Target, an ATP-binding protein from Actinomycetaceae: MIIQIGITGVTRELSFEVKMSEDELFSKVREALEGKTNLEFTDAKERRVIIPSDKLGYVLVAESKRGPVGFTV

Starting nanobody: QVQLQESGGGLVQAGGSLRLSCAASGRISSDIVFGWFRQAPGKEREFVATINWRRGYTYYTDSVKGRFTISRDNAKNTVYLQMNSLKPDDTAVYYCAAVRARYGIPLSQEYYKYWGQGTQVTVSS

Here is the predicted structure of the unmutated complex.
Amino acid sequence: MIIQIGITGVTRELSFEVKMSEDELFSKVREALEGKTNLEFTDAKERRVIIPSDKLGYVLVAESKRGPVGFTV
Amino acid sequence: QVQLQESGGGLVQAGGSLRLSCAASGRISSDIVFGWFRQAPGKEREFVATINWRRGYTYYTDSVKGRFTISRDNAKNTVYLQMNSLKPDDTAVYYCAAVRARYGIPLSQEYYKYWGQGTQVTVSS
Repeated sequence: MIIQIGITGVTRELSFEVKMSEDELFSKVREALEGKTNLEFTDAKERRVIIPSDKLGYVLVAESKRGPVGFTV
Repeated sequence: QVQLQESGGGLVQAGGSLRLSCAASGRISSDIVFGWFRQAPGKEREFVATINWRRGYTYYTDSVKGRFTISRDNAKNTVYLQMNSLKPDDTAVYYCAAVRARYGIPLSQEYYKYWGQGTQVTVSS
């Protein structure tokens, strides 16, 4: 699954391939935002990703028919 | 491909309530996330609330939690913002916005692709 993350103050969108489900992603993001803690996960390349919740501009999963592209119009 | 039209704005006294509506038309699918933003005079547009159409989960900015409720009516393709316990600081033009996505929490305005024209909310002291 490809997720897109925007960071506050940074124009470049980050993209990660992850093996978690959409429901697992939602739960992780919601917990981080509500608890004011870090969003933490491991991507498909086994890289650890840690993002402070106050820096999140967006976390999105694209429409079902879209491939792994960055942000688009 | 998605048109948004806000309604329900007006003048209300502090402590009062108002419900905004955002009617969506065009190519609507369940892969859409709606949001409300507001812009007070002389300030930048700020995030208020978001709702994921498919599963109905929501997120709110801290200053409106417990006072505002975002909701949807699937049959009418309409998003609502119920605003209770209004304060003069809530005075702004309120905008409905949308982006095509399966899931998400888009907190920043630059990711939303479709925008309404805005509805004025004025809260008198």

The site combines a helix and a strand of the target. The binder's CDR3 pairs backbone to backbone with target Gly57, Val59 and Val61. Along the helix, its CDR2 forms salt bridges with target Glu22 and Asp23 and rests on target Phe26 and Leu33.

All structures and changes in binding here are computed, and none is confirmed by measurement. Numbering is sequential along each chain, not by an antibody scheme. Each trial mutates the template, the best design so far, and is compared with it.

## Trial 1: positions 103 and 107

The p.Tyr103Arg/p.Leu107Gly variant is predicted to bind much worse. In the template, Tyr103 lies against target Glu22 and Val61, and both mutated residues pair with the target strand. The variant has no reliable placement. Losing the ring or loosening the backbone could each be responsible.

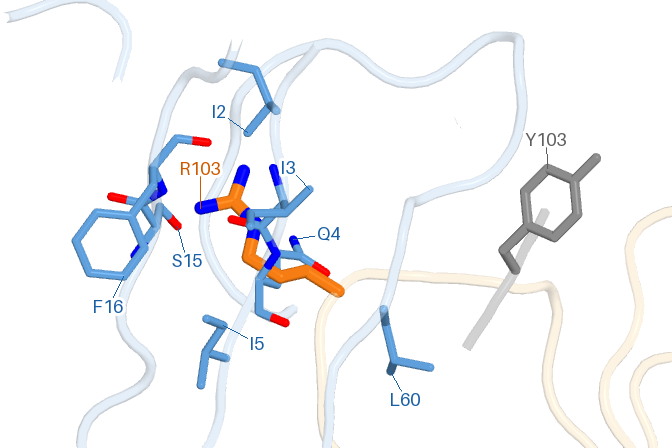
p.Tyr103Arg overlaid on the template's pose near target Phe16 and Leu60, with the old side chain gray, the new one orange and target residues blue. These views use one predicted model apiece and draw its polar contacts as dashes; the description keeps to bonds found in a majority of the models.

## Trial 2: position 57

Modelled binding after p.Tyr57Leu moves downward. Tyr57 rests on target Phe26, whereas the leucine variant cannot be placed with confidence. In this template, the aromatic contact may help hold CDR2 in place.

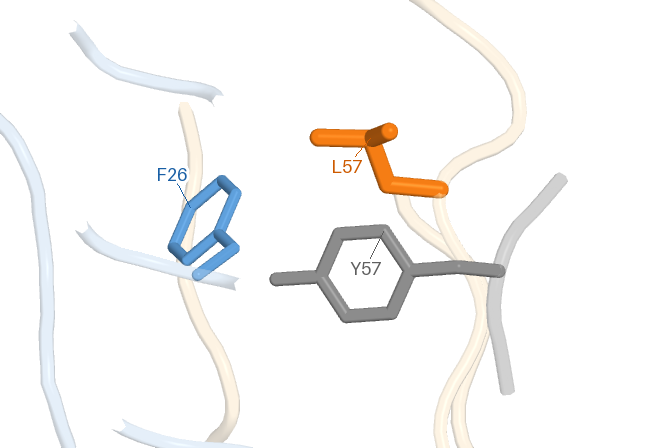
p.Tyr57Leu beside target Phe26.

## Trial 3: position 100

The p.Arg100Asp variant is expected to bind less strongly than the template, and its pose is uncertain. Arg100 lies against target Glu63, so aspartate probably shortens the side chain's reach while bringing like charges together.

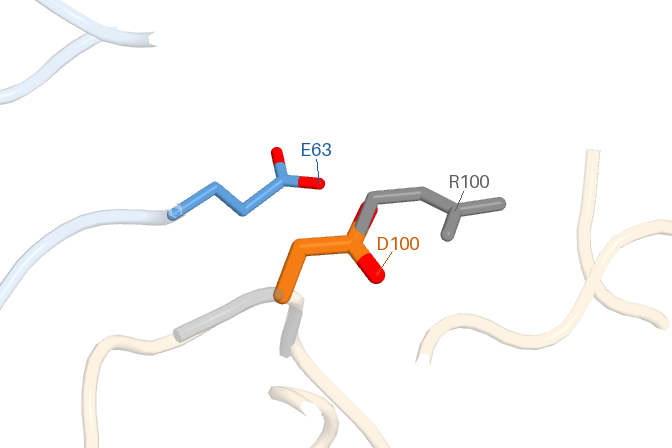
p.Arg100Asp overlaid on the template's pose near target Glu63.

## Trial 4: position 102

The p.Arg102Pro variant is predicted to bind far worse, with no dependable pose. Arg102 forms a salt bridge with target Glu22 and a backbone hydrogen bond with target Val61. Proline lacks both the charge and an amide hydrogen, which could undermine these interactions.

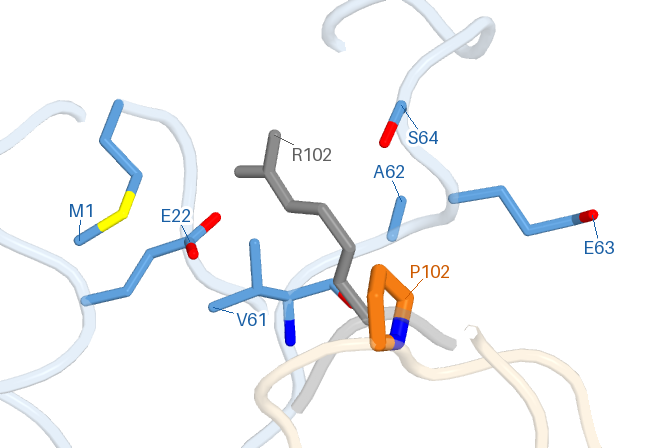
p.Arg102Pro overlaid on the template's pose near target Glu22, Val61 and Ser64.

## Trial 5: position 107

With p.Leu107Phe, computed binding falls. Leu107 bonds through its backbone to target Gly57, and the variant's placement is unresolved. A rigid ring may be too bulky to let the backbones meet.

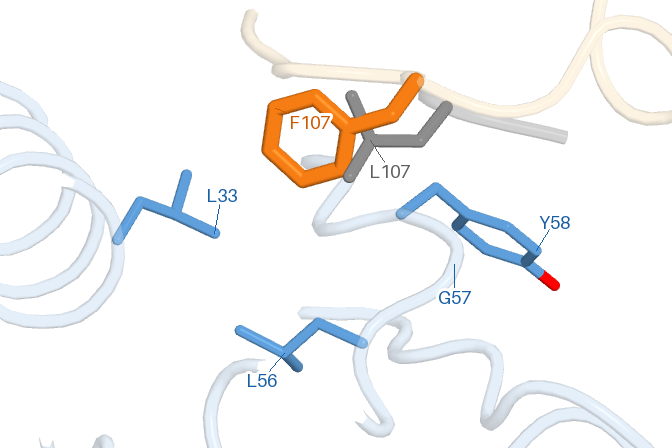
p.Leu107Phe near target Leu33 and Gly57.

## Trial 6: position 105

The p.Ile105Asn variant binds much less strongly in the model and settles into no convincing pose. Ile105 pairs with target Val59 while nestling against target Val29 and Leu33. A polar amide probably pays to shed water there without finding partners.

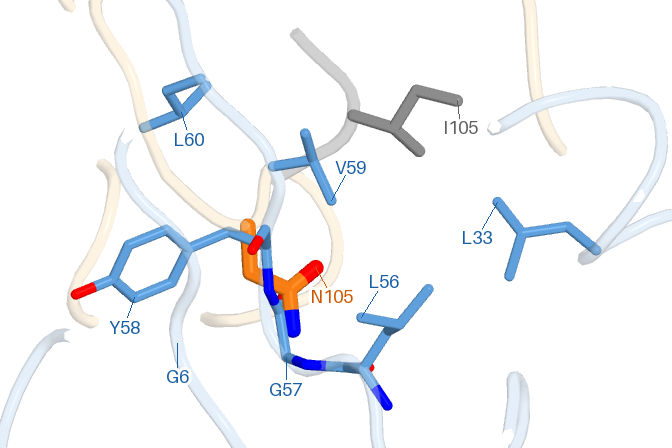
p.Ile105Asn overlaid on the template's pose near target Leu33 and Val59.

## Trial 7: position 102

The p.Arg102Trp variant is predicted to bind far worse, again without a trustworthy pose. Tryptophan keeps the amide hydrogen that proline lacks, so the likelier common cause is losing arginine's flexible, charged reach to target Glu22.

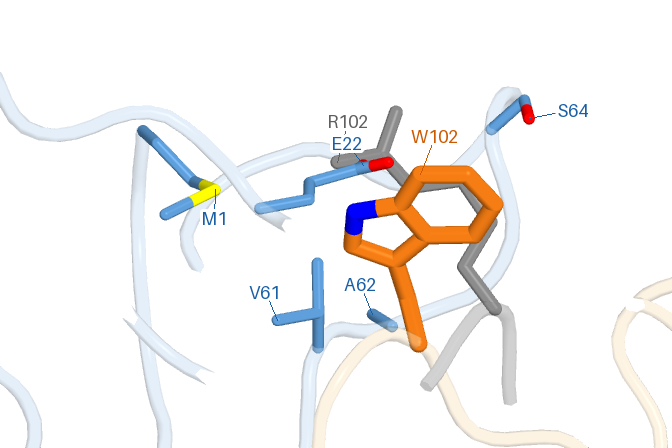
p.Arg102Trp overlaid on the template's pose near target Glu22 and Val61.

## Trial 8: positions 106 and 108

Modelled binding after p.Pro106Ile/p.Ser108Gly moves upward, and this variant becomes the template. Where Pro106 touches target Leu60, Ile106 also reaches target Tyr58 and Phe71. Gly108 keeps the backbone bond to target Gly57.

The pose shifts: Val99 meets target Phe71, Arg55 bridges to target Glu22, and the Thr58 backbone bonds to target Arg30. Asp31 releases target Ser64, and Arg100 leaves target Glu63. Broader nonpolar packing may explain the gain, but neither mutation can be credited alone.

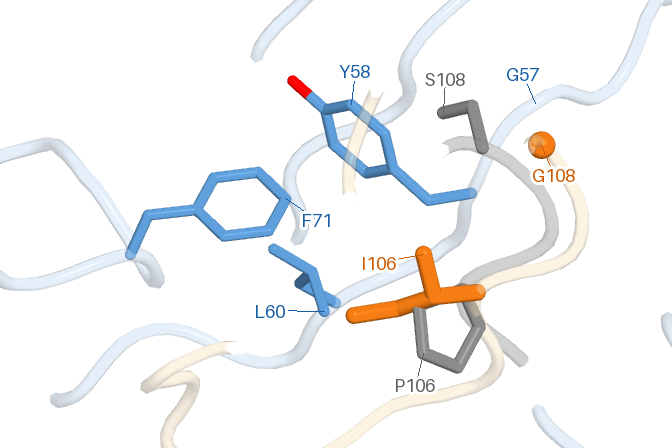
p.Pro106Ile/p.Ser108Gly with target Gly57, Tyr58, Leu60 and Phe71.

## Trial 9: positions 58 and 101

The p.Thr58Val/p.Ala101Tyr variant is expected to bind much less strongly, and its pose is undetermined. Thr58 meets target Arg30 through its backbone, which valine could also do. Ala101 sits against target Phe71, so crowding by tyrosine is plausible, though untested separately.

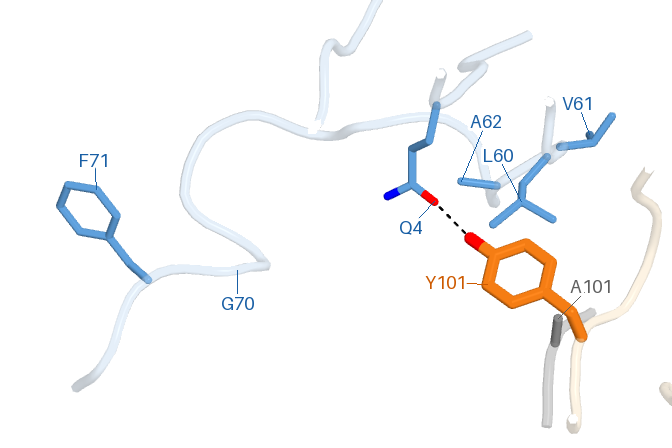
p.Ala101Tyr near target Leu60 and Phe71.

## Trial 10: position 106

The p.Ile106Thr variant is predicted to bind worse. Threonine keeps target Tyr58 but loses target Leu60 and Phe71. As the pose shifts, Val99 leaves target Phe71 and Arg100 leaves target Thr72. A smaller, polar side chain seems unable to hold this hydrophobic cluster together.

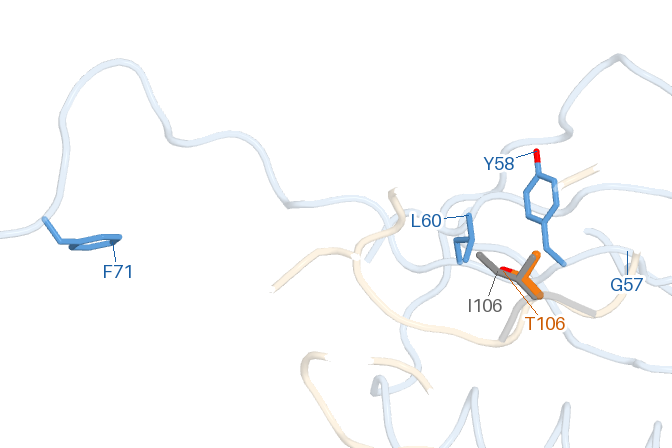
p.Ile106Thr near target Tyr58, Leu60 and Phe71.

## Trial 11: positions 100 and 111

After p.Arg100Ala/p.Tyr111Thr, computed binding declines. Ala100 loses arginine's hold on target Thr72 and Val73, while Thr111 keeps target Tyr58 but not Gly57. In the shifted pose, Arg102 trades target Gly70 for Glu22 and Val61. Either shortened side chain could account for the decline.

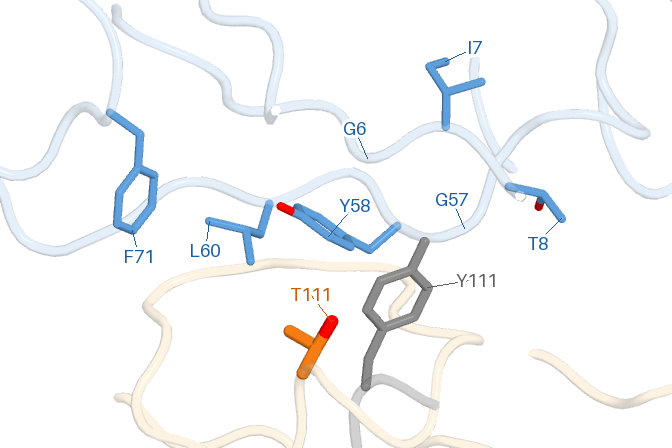
p.Tyr111Thr near target Gly57, Tyr58 and Phe71.

## Trial 12: position 52

The p.Asn52Ser variant binds much more strongly in the model and becomes the template. Neither residue touches the target consistently, although Tyr103 gains a hydrogen bond to target Glu22. Serine may help the loops settle, but the contacts do not explain so large a gain.

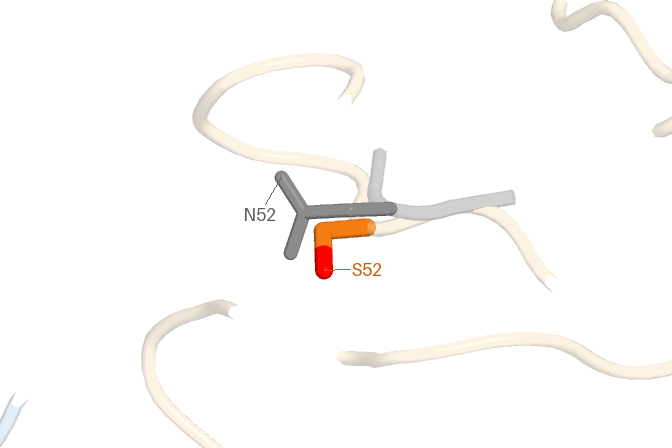
p.Asn52Ser, with no target residue close enough to be drawn.

## Trial 13: position 104

The p.Gly104Ala variant is predicted to bind far worse. Gly104 only grazes target Phe26, Val59 and Leu60. Alanine presses on target Leu60, while Ala101 loses that contact and Arg102 loses its backbone bond to target Gly70. Even a methyl group appears to disturb the loop's fit.

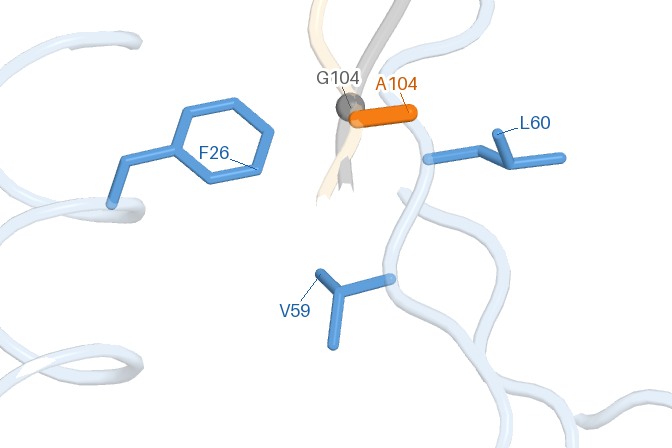
p.Gly104Ala among target Phe26, Val59 and Leu60.

## Trial 14: positions 59 and 107

Modelled binding after p.Tyr59Lys/p.Leu107Ile drops sharply, leaving no credible pose. Tyr59 and Leu107 both cover target Leu33. Lysine brings charge to this nonpolar spot, and isoleucine branches close to a paired backbone. Either could be at fault.

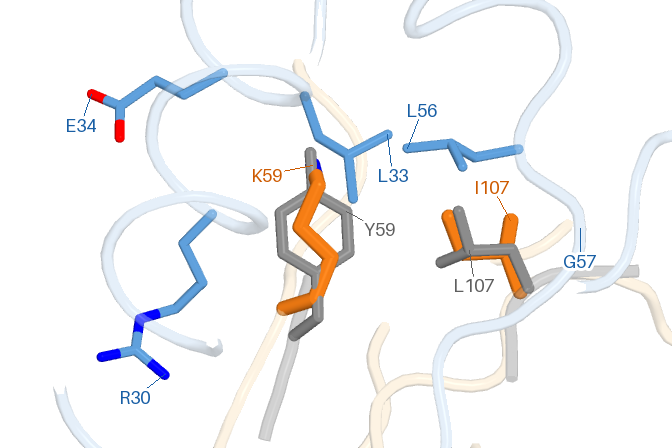
p.Tyr59Lys/p.Leu107Ile near target Arg30, Leu33, Glu34 and Gly57.

## Trial 15: position 55

The p.Arg55Ser variant is expected to bind far less strongly. The salt bridge to target Glu22 disappears, and serine makes no lasting contact. Tyr103 picks up target Phe26, but this apparently cannot replace a positive charge at the acidic patch.

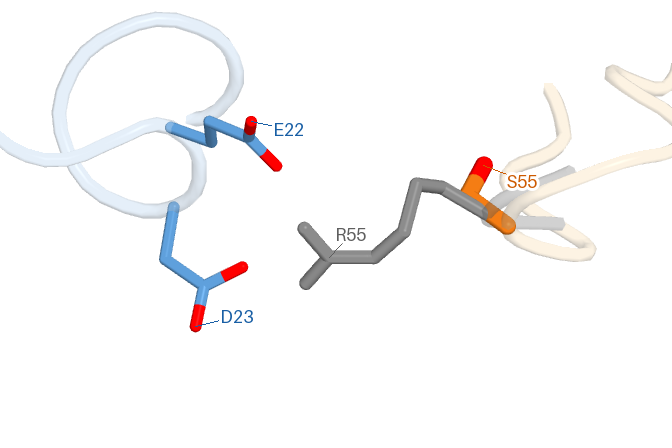
p.Arg55Ser near target Glu22 and Asp23.

## Trial 16: position 106

The p.Ile106Phe variant is predicted to bind much worse. The ring keeps target Tyr58 and Leu60, but both it and Val99 lose target Phe71. Salt bridges rearrange around target Glu22 and Asp23, and Lys65 loses its bridge to target Glu34. Taken with threonine, this suggests the cluster needs the right shape as well as hydrophobicity.

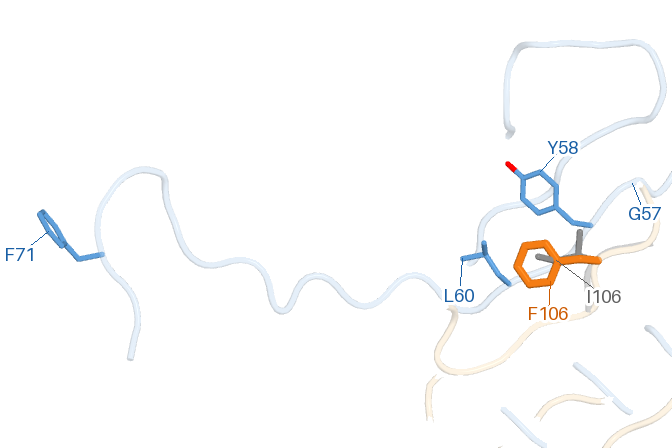
p.Ile106Phe near target Tyr58, Leu60 and Phe71.

## Trial 17: position 111

With p.Tyr111Trp, computed binding falls steeply. Tryptophan touches target Gly57, Tyr58 and Phe71 just as tyrosine does, while the distant Tyr57 loses a hydrogen bond to target Asp23. The larger ring may nudge the binder, but the local contacts leave the drop unexplained.

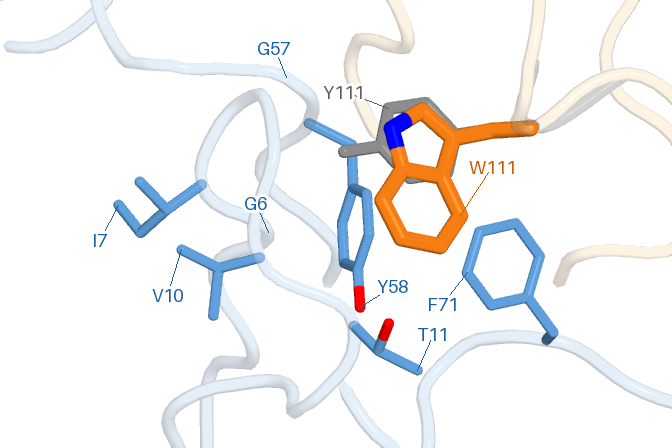
p.Tyr111Trp beside target Gly57, Tyr58 and Phe71.

## Trial 18: position 57

The p.Tyr57Leu variant binds more strongly than the template in the model and is kept. Leucine stays on target Phe26 but gives up tyrosine's hydrogen bond to target Asp23, which Arg55 now engages. Tyr103 loses its hydrogen bond to target Glu22 and gains contact with target Phe26.

The same mutation lowers predicted binding in trial 2. The intervening mutations and shifted pose probably change what this position needs, so a result in one template need not transfer to another.

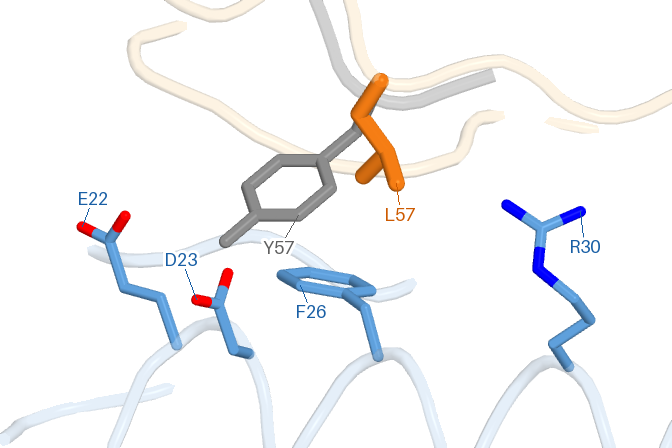
p.Tyr57Leu near target Glu22, Asp23, Phe26 and Arg30.

## The resulting design

The best design overall carries p.Asn52Ser/p.Tyr57Leu/p.Pro106Ile/p.Ser108Gly: QVQLQESGGGLVQAGGSLRLSCAASGRISSDIVFGWFRQAPGKEREFVATISWRRGLTYYTDSVKGRFTISRDNAKNTVYLQMNSLKPDDTAVYYCAAVRARYGIILGQEYYKYWGQGTQVTVSS

It is predicted to bind far better than the starting nanobody, with a confidently modelled interface.

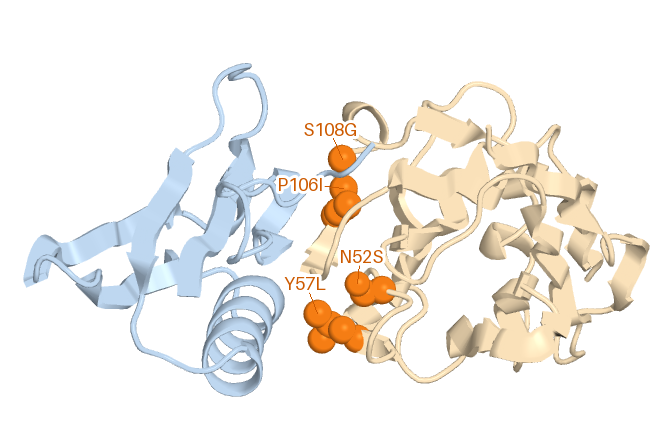
The final complex, with the target pale blue, the binder pale orange and side chains that differ from the start as orange spheres.

## What this target wants

The predictions favor a CDR3 whose backbone pairs with target Gly57, Val59 and Val61, flanked by well-fitted nonpolar side chains. Ile105 and Leu107 face the target helix, Ile106 covers target Tyr58 and Leu60, and Tyr111 meets target Tyr58 and Phe71. Position 104 suits glycine, and position 102 suits arginine. Arg100, Ala101, Tyr103 and Gly108 accompany these, although their individual roles are less certain.

In CDR2, the predictions favor arginine at 55, beside Arg54, facing target Glu22 and Asp23. They also favor serine at 52 and, with the other retained mutations present, leucine at 57 against target Phe26, while Tyr59 covers target Leu33.

They disfavor polar replacements at 105 and 106, aspartate at 100, loss of arginine at 55 or 102, and extra bulk at 104, 106, 107 or 111.